A lone phenylalanine is the only aromatic residue at this site on TrkA, a potassium uptake protein from Micrococcaceae. It sits on a strand, in a largely nonpolar surface bordered by a helix and loops. The binder is a 72-residue minibinder that lays two helices against this surface.

Target sequence: MDVAVSTPRLMTALVEEAVEVGDVVRLLTLQAGGATLVEYTVPEDHPVIGYRVDHVQWPTDTVLTAILRDGAPIAPSADVVLEGSDELFFITTIAGEDQIRALFA

Starting binder: HDDDDDDDVRRIRRRIRILIVILMSLKDVLRNRRSSISPKFIELLEEAFEEVLRQFIELLAELEAKEKRKKG

A model of the two together, with the target as the first chain:
Amino acid sequence: MDVAVSTPRLMTALVEEAVEVGDVVRLLTLQAGGATLVEYTVPEDHPVIGYRVDHVQWPTDTVLTAILRDGAPIAPSADVVLEGSDELFFITTIAGEDQIRALFA
Amino acid sequence: HDDDDDDDVRRIRRRIRILIVILMSLKDVLRNRRSSISPKFIELLEEAFEEVLRQFIELLAELEAKEKRKKG
Repeated sequence: MDVAVSTPRLMTALVEEAVEVGDVVRLLTLQAGGATLVEYTVPEDHPVIGYRVDHVQWPTDTVLTAILRDGAPIAPSADVVLEGSDELFFITTIAGEDQIRALFA
Repeated sequence: HDDDDDDDVRRIRRRIRILIVILMSLKDVLRNRRSSISPKFIELLEEAFEEVLRQFIELLAELEAKEKRKKG
């Protein structure tokens, strides 16, 4: 049955996150392509595992805004240590999306 | 009778929790880390905050509508 509401773009993209492990998924494009909200799910064997958030060299004009771990959102404090299957949420630019892909390649 | 509404409500509540953390993180960056971020990107972050907030409000309205439909 139609619930009479168009699902926000963010809701639709969040439903698909589980099938896109190891890929940058764009959740929302802001201001006609000026900024984007993107998600990346860390593969279980990725070399970034074990690094503190503040020890990763995040791309320019990119902010890690949330981590989803075991179904719970975590604030990305400097001392948080990245784990496999972490879902990382960034605000970035179109160029930053490619840099995130390169960082986790 | 349809149990899909329970799953939808659970998904919506999960997304709301994620958006709350995103909003809190953006507020912290904009309040406490402006000097380490270019002025142009600060403007983009402010716009991101407003759009994420708009999406959050829409999601709350969707949740209320689904909960009323279940109870009605």

Every structure and outcome here comes from computation, and no affinity has been measured. Each variant is compared with the template, the best design up to that point. Mutations are always in the binder.

## Position 59

Problem: Compare the L59Y variant with the template: which is predicted to bind the target more tightly?

Solution: The template, by a wide margin. The binder's Leu59, in helix 2, has no lasting target contact, yet with tyrosine there the complex cannot be modelled reliably. The ring may be too bulky, but the contacts do not explain the loss.

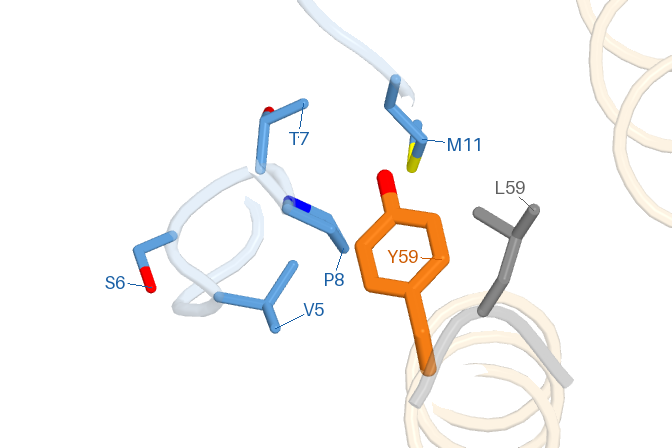
L59Y laid onto the template's pose near target Thr7, Pro8 and Met11, with the old side chain gray, the new one orange and target residues blue. Each close-up shows one of several predicted models, with close polar atoms joined by dashes; the text counts only contacts that most of the models share.

## Position 66

Problem: How does K66H affect predicted recognition of the target?

Solution: Recognition looks essentially the same. Neither lysine nor histidine at this late position in helix 2 keeps contact with the target, so the swap probably matters little to the interface. Lys66 stays.

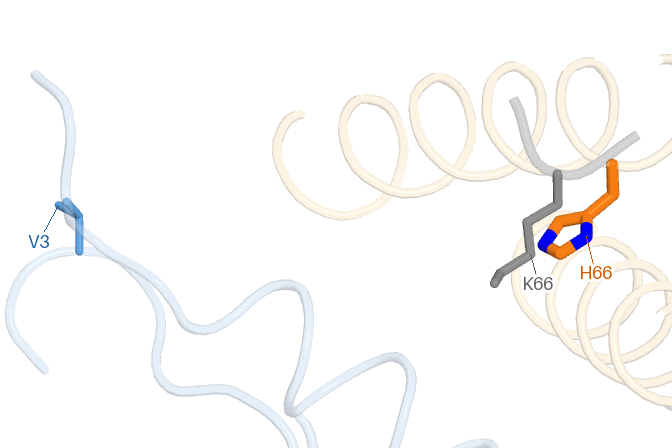
K66H with target Val3.

## Position 41

Problem: Does F41L reduce predicted binding?

Solution: Yes, it reduces it. The binder's Phe41, early in helix 2, spreads across target Asp61, Thr62, Val63, Thr92 and Thr93, while leucine reaches only Asp61. Both are hydrophobic, but this patch seems to need the broad, flat ring. Phe41 is kept.

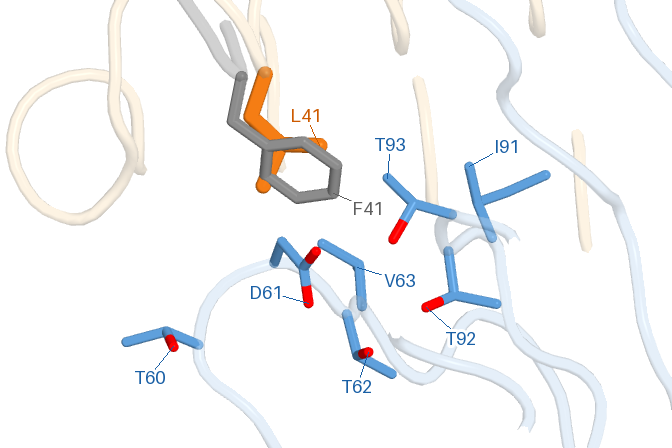
F41L with target Asp61, Thr62, Val63, Thr92 and Thr93.

## Position 45

Problem: Should L45S be considered a gain-of-binding variant?

Solution: No, it is predicted to lose binding heavily. The binder's Leu45, in helix 2, rests against target Val63 and Ile91, and the serine variant finds no dependable placement. A small polar side chain probably leaves these greasy strand residues poorly covered. Leu45 remains.

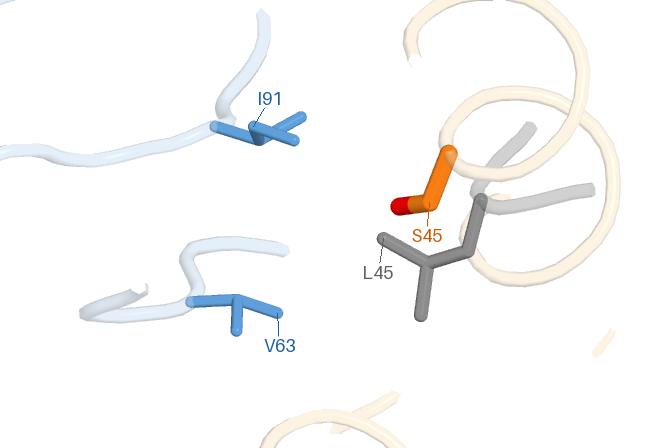
L45S with target Val63 and Ile91.

## Position 37

Problem: Which is expected to bind more tightly, the I37Y variant or the template?

Solution: The I37Y variant. Ile37, in the loop between the binder's helices, makes no persistent target contact, whereas tyrosine reaches target Val63. The longer ring plausibly extends the hydrophobic cover that binder Phe41 and Leu45 give this valine. I37Y joins the template.

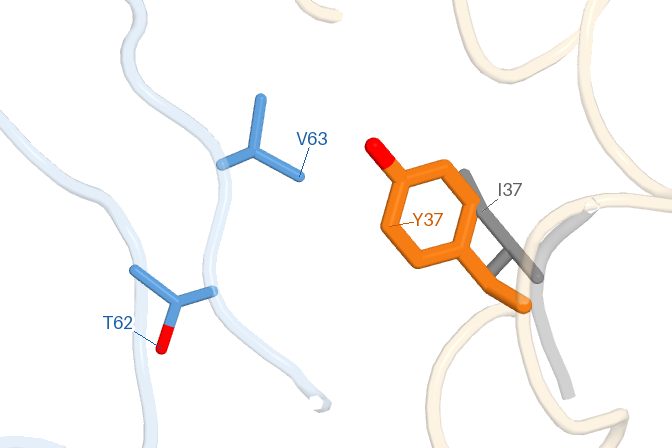
I37Y with target Thr62 and Val63.

## Position 15

Problem: What does R15A do to modelled recognition of the target?

Solution: Recognition improves. In the template, Arg15 of helix 1 only grazes target Met11, Thr12 and Val15. Alanine settles against Met11, while binder Ile18 and Leu19 gain contact with target Leu14, and binder Val29 with target Val63. Removing a long, charged side chain may let the binder sit more snugly against the nonpolar target helix. R15A is carried forward.

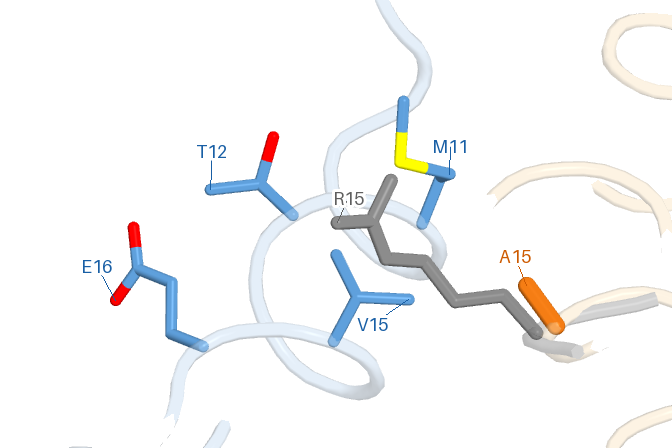
R15A with target Met11, Thr12, Val15 and Glu16.

## Position 25

Problem: Is S25T expected to reduce binding?

Solution: No, predicted binding holds. Serine and threonine at this helix 1 position both touch target Thr65 and hydrogen-bond to its backbone, so their shared hydroxyl seems to be the useful feature. Binder Arg17 gains a hydrogen bond to the target's Gly71 backbone, but binder Leu26 and Val29 lose contact with target Thr65 and Val63, respectively. Ser25 stays.

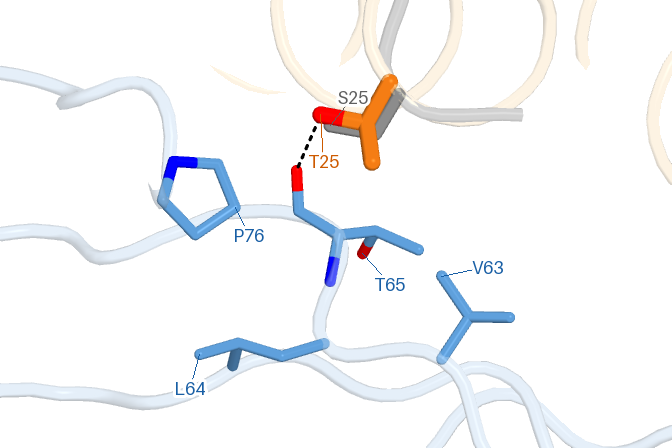
S25T with target Val63, Leu64, Thr65 and Pro76.

## Position 51

Problem: Does E51V count as a gain-of-binding variant?

Solution: No, its computed effect is neutral. Valine touches target Leu30 just as Glu51 of helix 2 does, suggesting that the contact needs carbon atoms more than charge. Binder Leu44 picks up target Gln31, while binder Leu19 loses target Leu10 and binder Leu26 loses target Thr65. The template keeps Glu51.

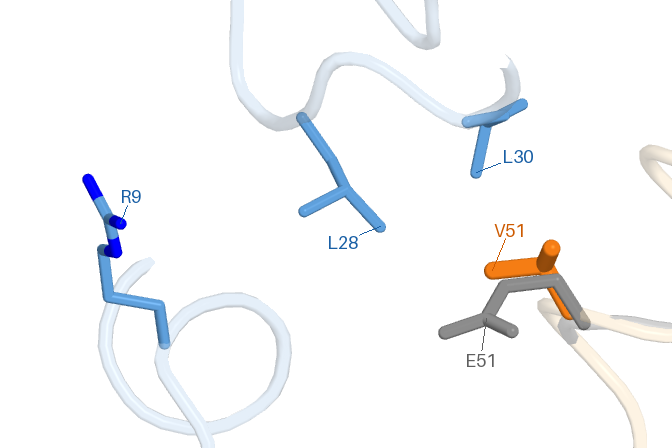
E51V with target Arg9, Leu28 and Leu30.

## Position 22

Problem: Set the I22Q variant beside the template: which has the tighter predicted binding?

Solution: The template does. Ile22 of helix 1 lies against target Thr65, and glutamine keeps that contact and even adds a hydrogen bond to it. With target Leu37 and Phe89 nearby, one bond probably cannot repay the cost of burying a polar amide. Ile22 is retained.

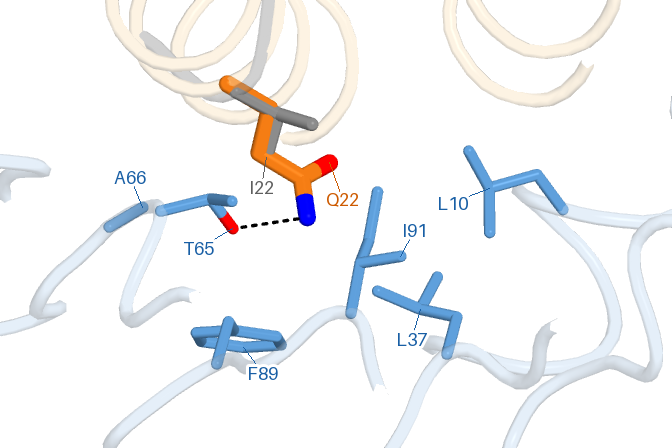
I22Q with target Leu37, Thr65, Phe89 and Ile91.

## Position 14

Problem: What effect does R14V have on predicted recognition?

Solution: Essentially none. The binder's Arg14, in helix 1, hydrogen-bonds to the backbone of target Leu14, while valine makes no lasting contact. Binder Ile22 gains target Leu37, but binder Ala15 loses target Met11, and the binder's Ser38 backbone loses its hydrogen bond to target Asp61. The arginine's bond appears dispensable, though with no gain Arg14 stays.

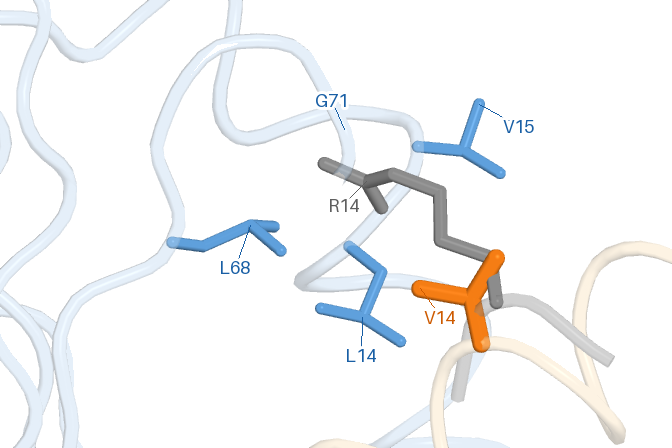
R14V with target Leu14, Val15, Leu68 and Gly71.

## Glutamine at position 11

Problem: Does R11Q weaken modelled binding?

Solution: No, binding holds. Arg11 of helix 1 leans on target Val15, and glutamine does likewise. The carbon stem of either side chain can presumably supply this contact. The template is unchanged.

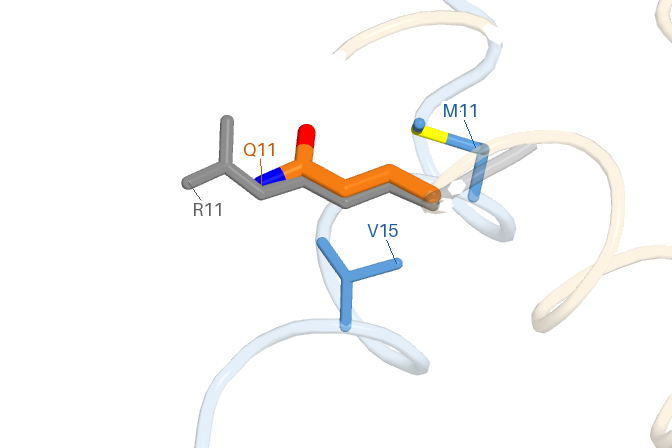
R11Q with target Met11 and Val15.

## Position 41 revisited

Problem: With Tyr37 and Ala15 now in the binder, is F41L a gain-of-binding variant?

Solution: No, it is again predicted to lose binding. Leucine keeps target Asp61 but gives up Thr62, Val63, Thr92 and Thr93. Binder Ala15, Ile18 and Leu19 also lose target Met11, Leu14 and Leu10, respectively, which suggests that the ring helps seat the whole binder. Phe41 stays.

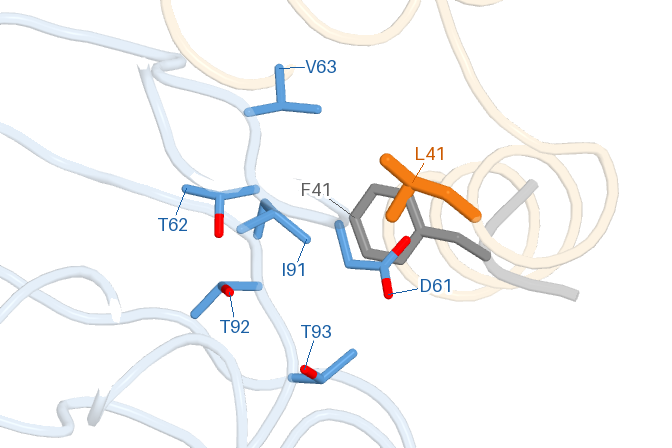
F41L with target Asp61, Thr62, Val63, Ile91, Thr92 and Thr93.

## Glutamate at position 11

Problem: Between the R11E variant and the template, which is predicted to bind more tightly?

Solution: Neither; they look equivalent. Glutamate preserves the contact between helix 1 and target Val15. Positive, neutral and negative side chains all fare alike here, so charge appears unimportant in this template. Arg11 remains.

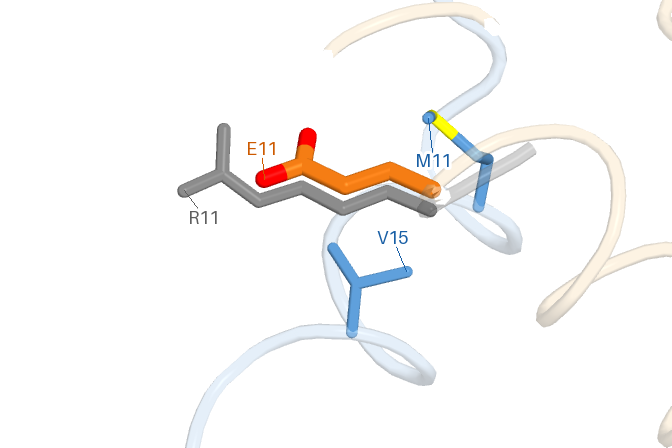
R11E with target Met11 and Val15.

## Position 26

Problem: How does L26F change computed recognition of the target?

Solution: Recognition suffers severely. The binder's Leu26, in helix 1, fits against target Thr65 and Ile91, and with phenylalanine no trustworthy complex emerges. The position stays hydrophobic, so the likely trouble is a rigid ring too large for the space. Leu26 is kept.

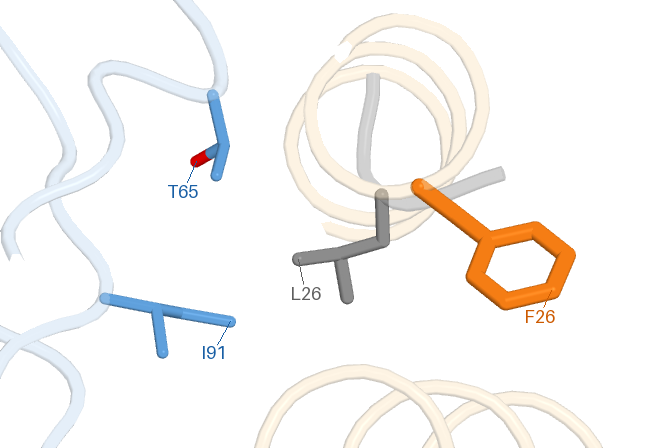
L26F laid onto the template's pose, with target Thr65 and Ile91.

## Position 55

Problem: Does Q55F lower predicted binding?

Solution: No, it holds steady. Gln55 of helix 2 touches target Leu10 and hydrogen-bonds to the backbone of target Arg9 and Leu10. Phenylalanine trades those bonds for contact with target Thr7, Leu10 and Met11, while binder Leu19 loses target Leu14. Polar bonding and nonpolar packing seem to balance out, and Gln55 stays.

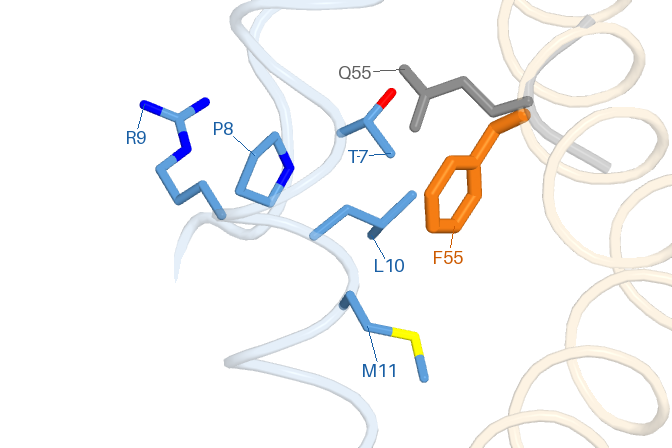
Q55F with target Thr7, Arg9, Leu10 and Met11.

## Serine at position 17

Problem: Should R17S be classed as a gain-of-binding variant?

Solution: No, the prediction is neutral. The binder's Arg17, in helix 1, touches Pro73 of the target, and the much shorter serine does too. The arginine's charged tip apparently adds little. The template does not change.

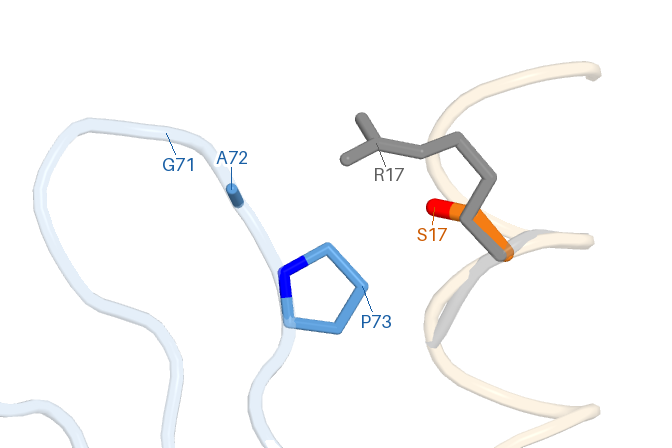
R17S with target Gly71, Ala72 and Pro73.

## Position 18

Problem: Compare the I18T variant with the template: which binds more tightly in the prediction?

Solution: The I18T variant. Ile18 of helix 1 touches target Leu14, Leu68 and Pro73. Threonine keeps both leucines, exchanges Pro73 for the lone phenylalanine, Phe89, and hydrogen-bonds to the Leu14 backbone. It probably suits this spot because its methyl group serves the nonpolar neighbours while its hydroxyl finds a partner.

Elsewhere, binder Arg11 gains contact with target Met11 and a salt bridge with target Glu17, and binder Arg14 bonds to the target's Val15 backbone. Binder Leu19 and Leu59 lose target Leu10 and Met11, respectively, and the binder's Ser38 backbone loses its bond to target Asp61. I18T enters the template.

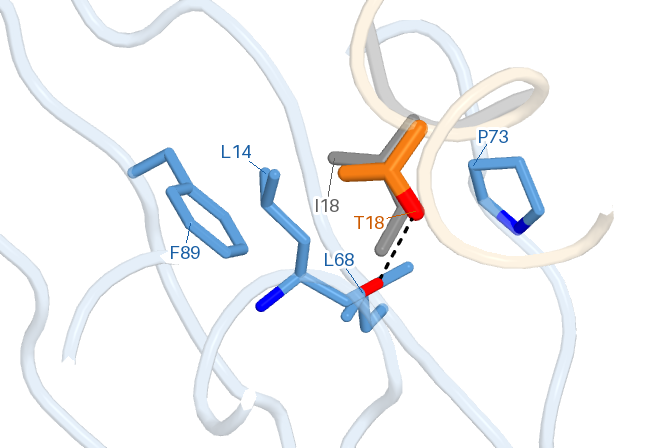
I18T with target Leu14, Leu68, Pro73 and Phe89.

## Glycine at position 17

Problem: What is the effect of R17G on predicted recognition?

Solution: It looks much the same. Arg17 now only brushes target Pro73, as does glycine, and binder Arg14 loses its bond to the target's Val15 backbone. As with serine, shortening this helix 1 side chain seems to cost little. Arg17 is retained.

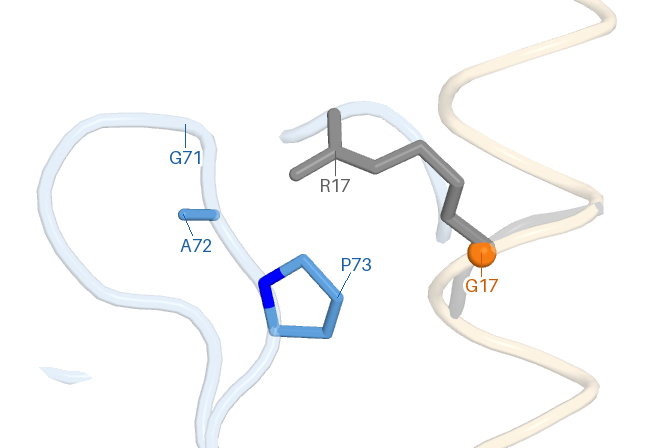
R17G with target Gly71, Ala72 and Pro73.

## Position 4

Problem: Does D4E reduce computed binding?

Solution: No, binding holds. Neither aspartate nor glutamate engages the target from the start of helix 1, and the mutation preserves the charge. Asp4 stays.

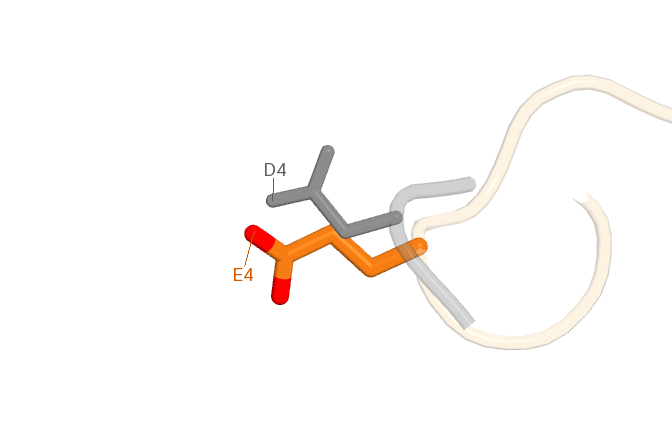
D4E, with no target residue close enough to be drawn.

## What the target wants

The best design carries I37Y, R15A and I18T. It is predicted to bind far better than the starting binder, with a confidently modelled interface.

Final binder: HDDDDDDDVRRIRRAIRTLIVILMSLKDVLRNRRSSYSPKFIELLEEAFEEVLRQFIELLAELEAKEKRKKG

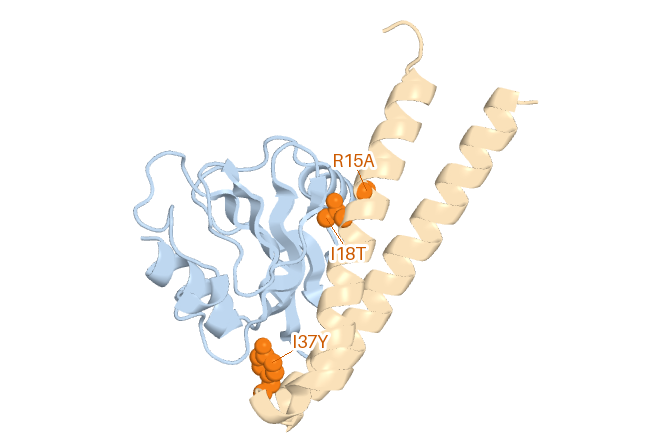
The final complex, with the target pale blue, the binder pale orange and side chains that differ from the start as orange spheres.

The predictions favor a closely fitted hydrophobic core over the target's strands. In the binder, that means aliphatic side chains: Ile22 against target Thr65 and Phe89, Leu26 against Thr65 and Ile91, and Leu45 against Val63 and Ile91. Aromatic rings suit binder position 41, spanning target Asp61 to Val63 along with Thr92 and Thr93, and position 37, beside target Val63.

Against the target's helix, they favor a small alanine at binder position 15 and a threonine at 18 that bonds to the Leu14 backbone. Serine and threonine both supply the bond from binder position 25 to the target's Thr65 backbone. Binder positions 4, 11, 14, 17, 51, 55 and 66 tolerate the substitutions tried.

The changes to avoid, by these predictions, are shrinking the binder's Phe41 to leucine, putting polar residues in place of Ile22 or Leu45, and introducing an aromatic ring at position 26 or 59.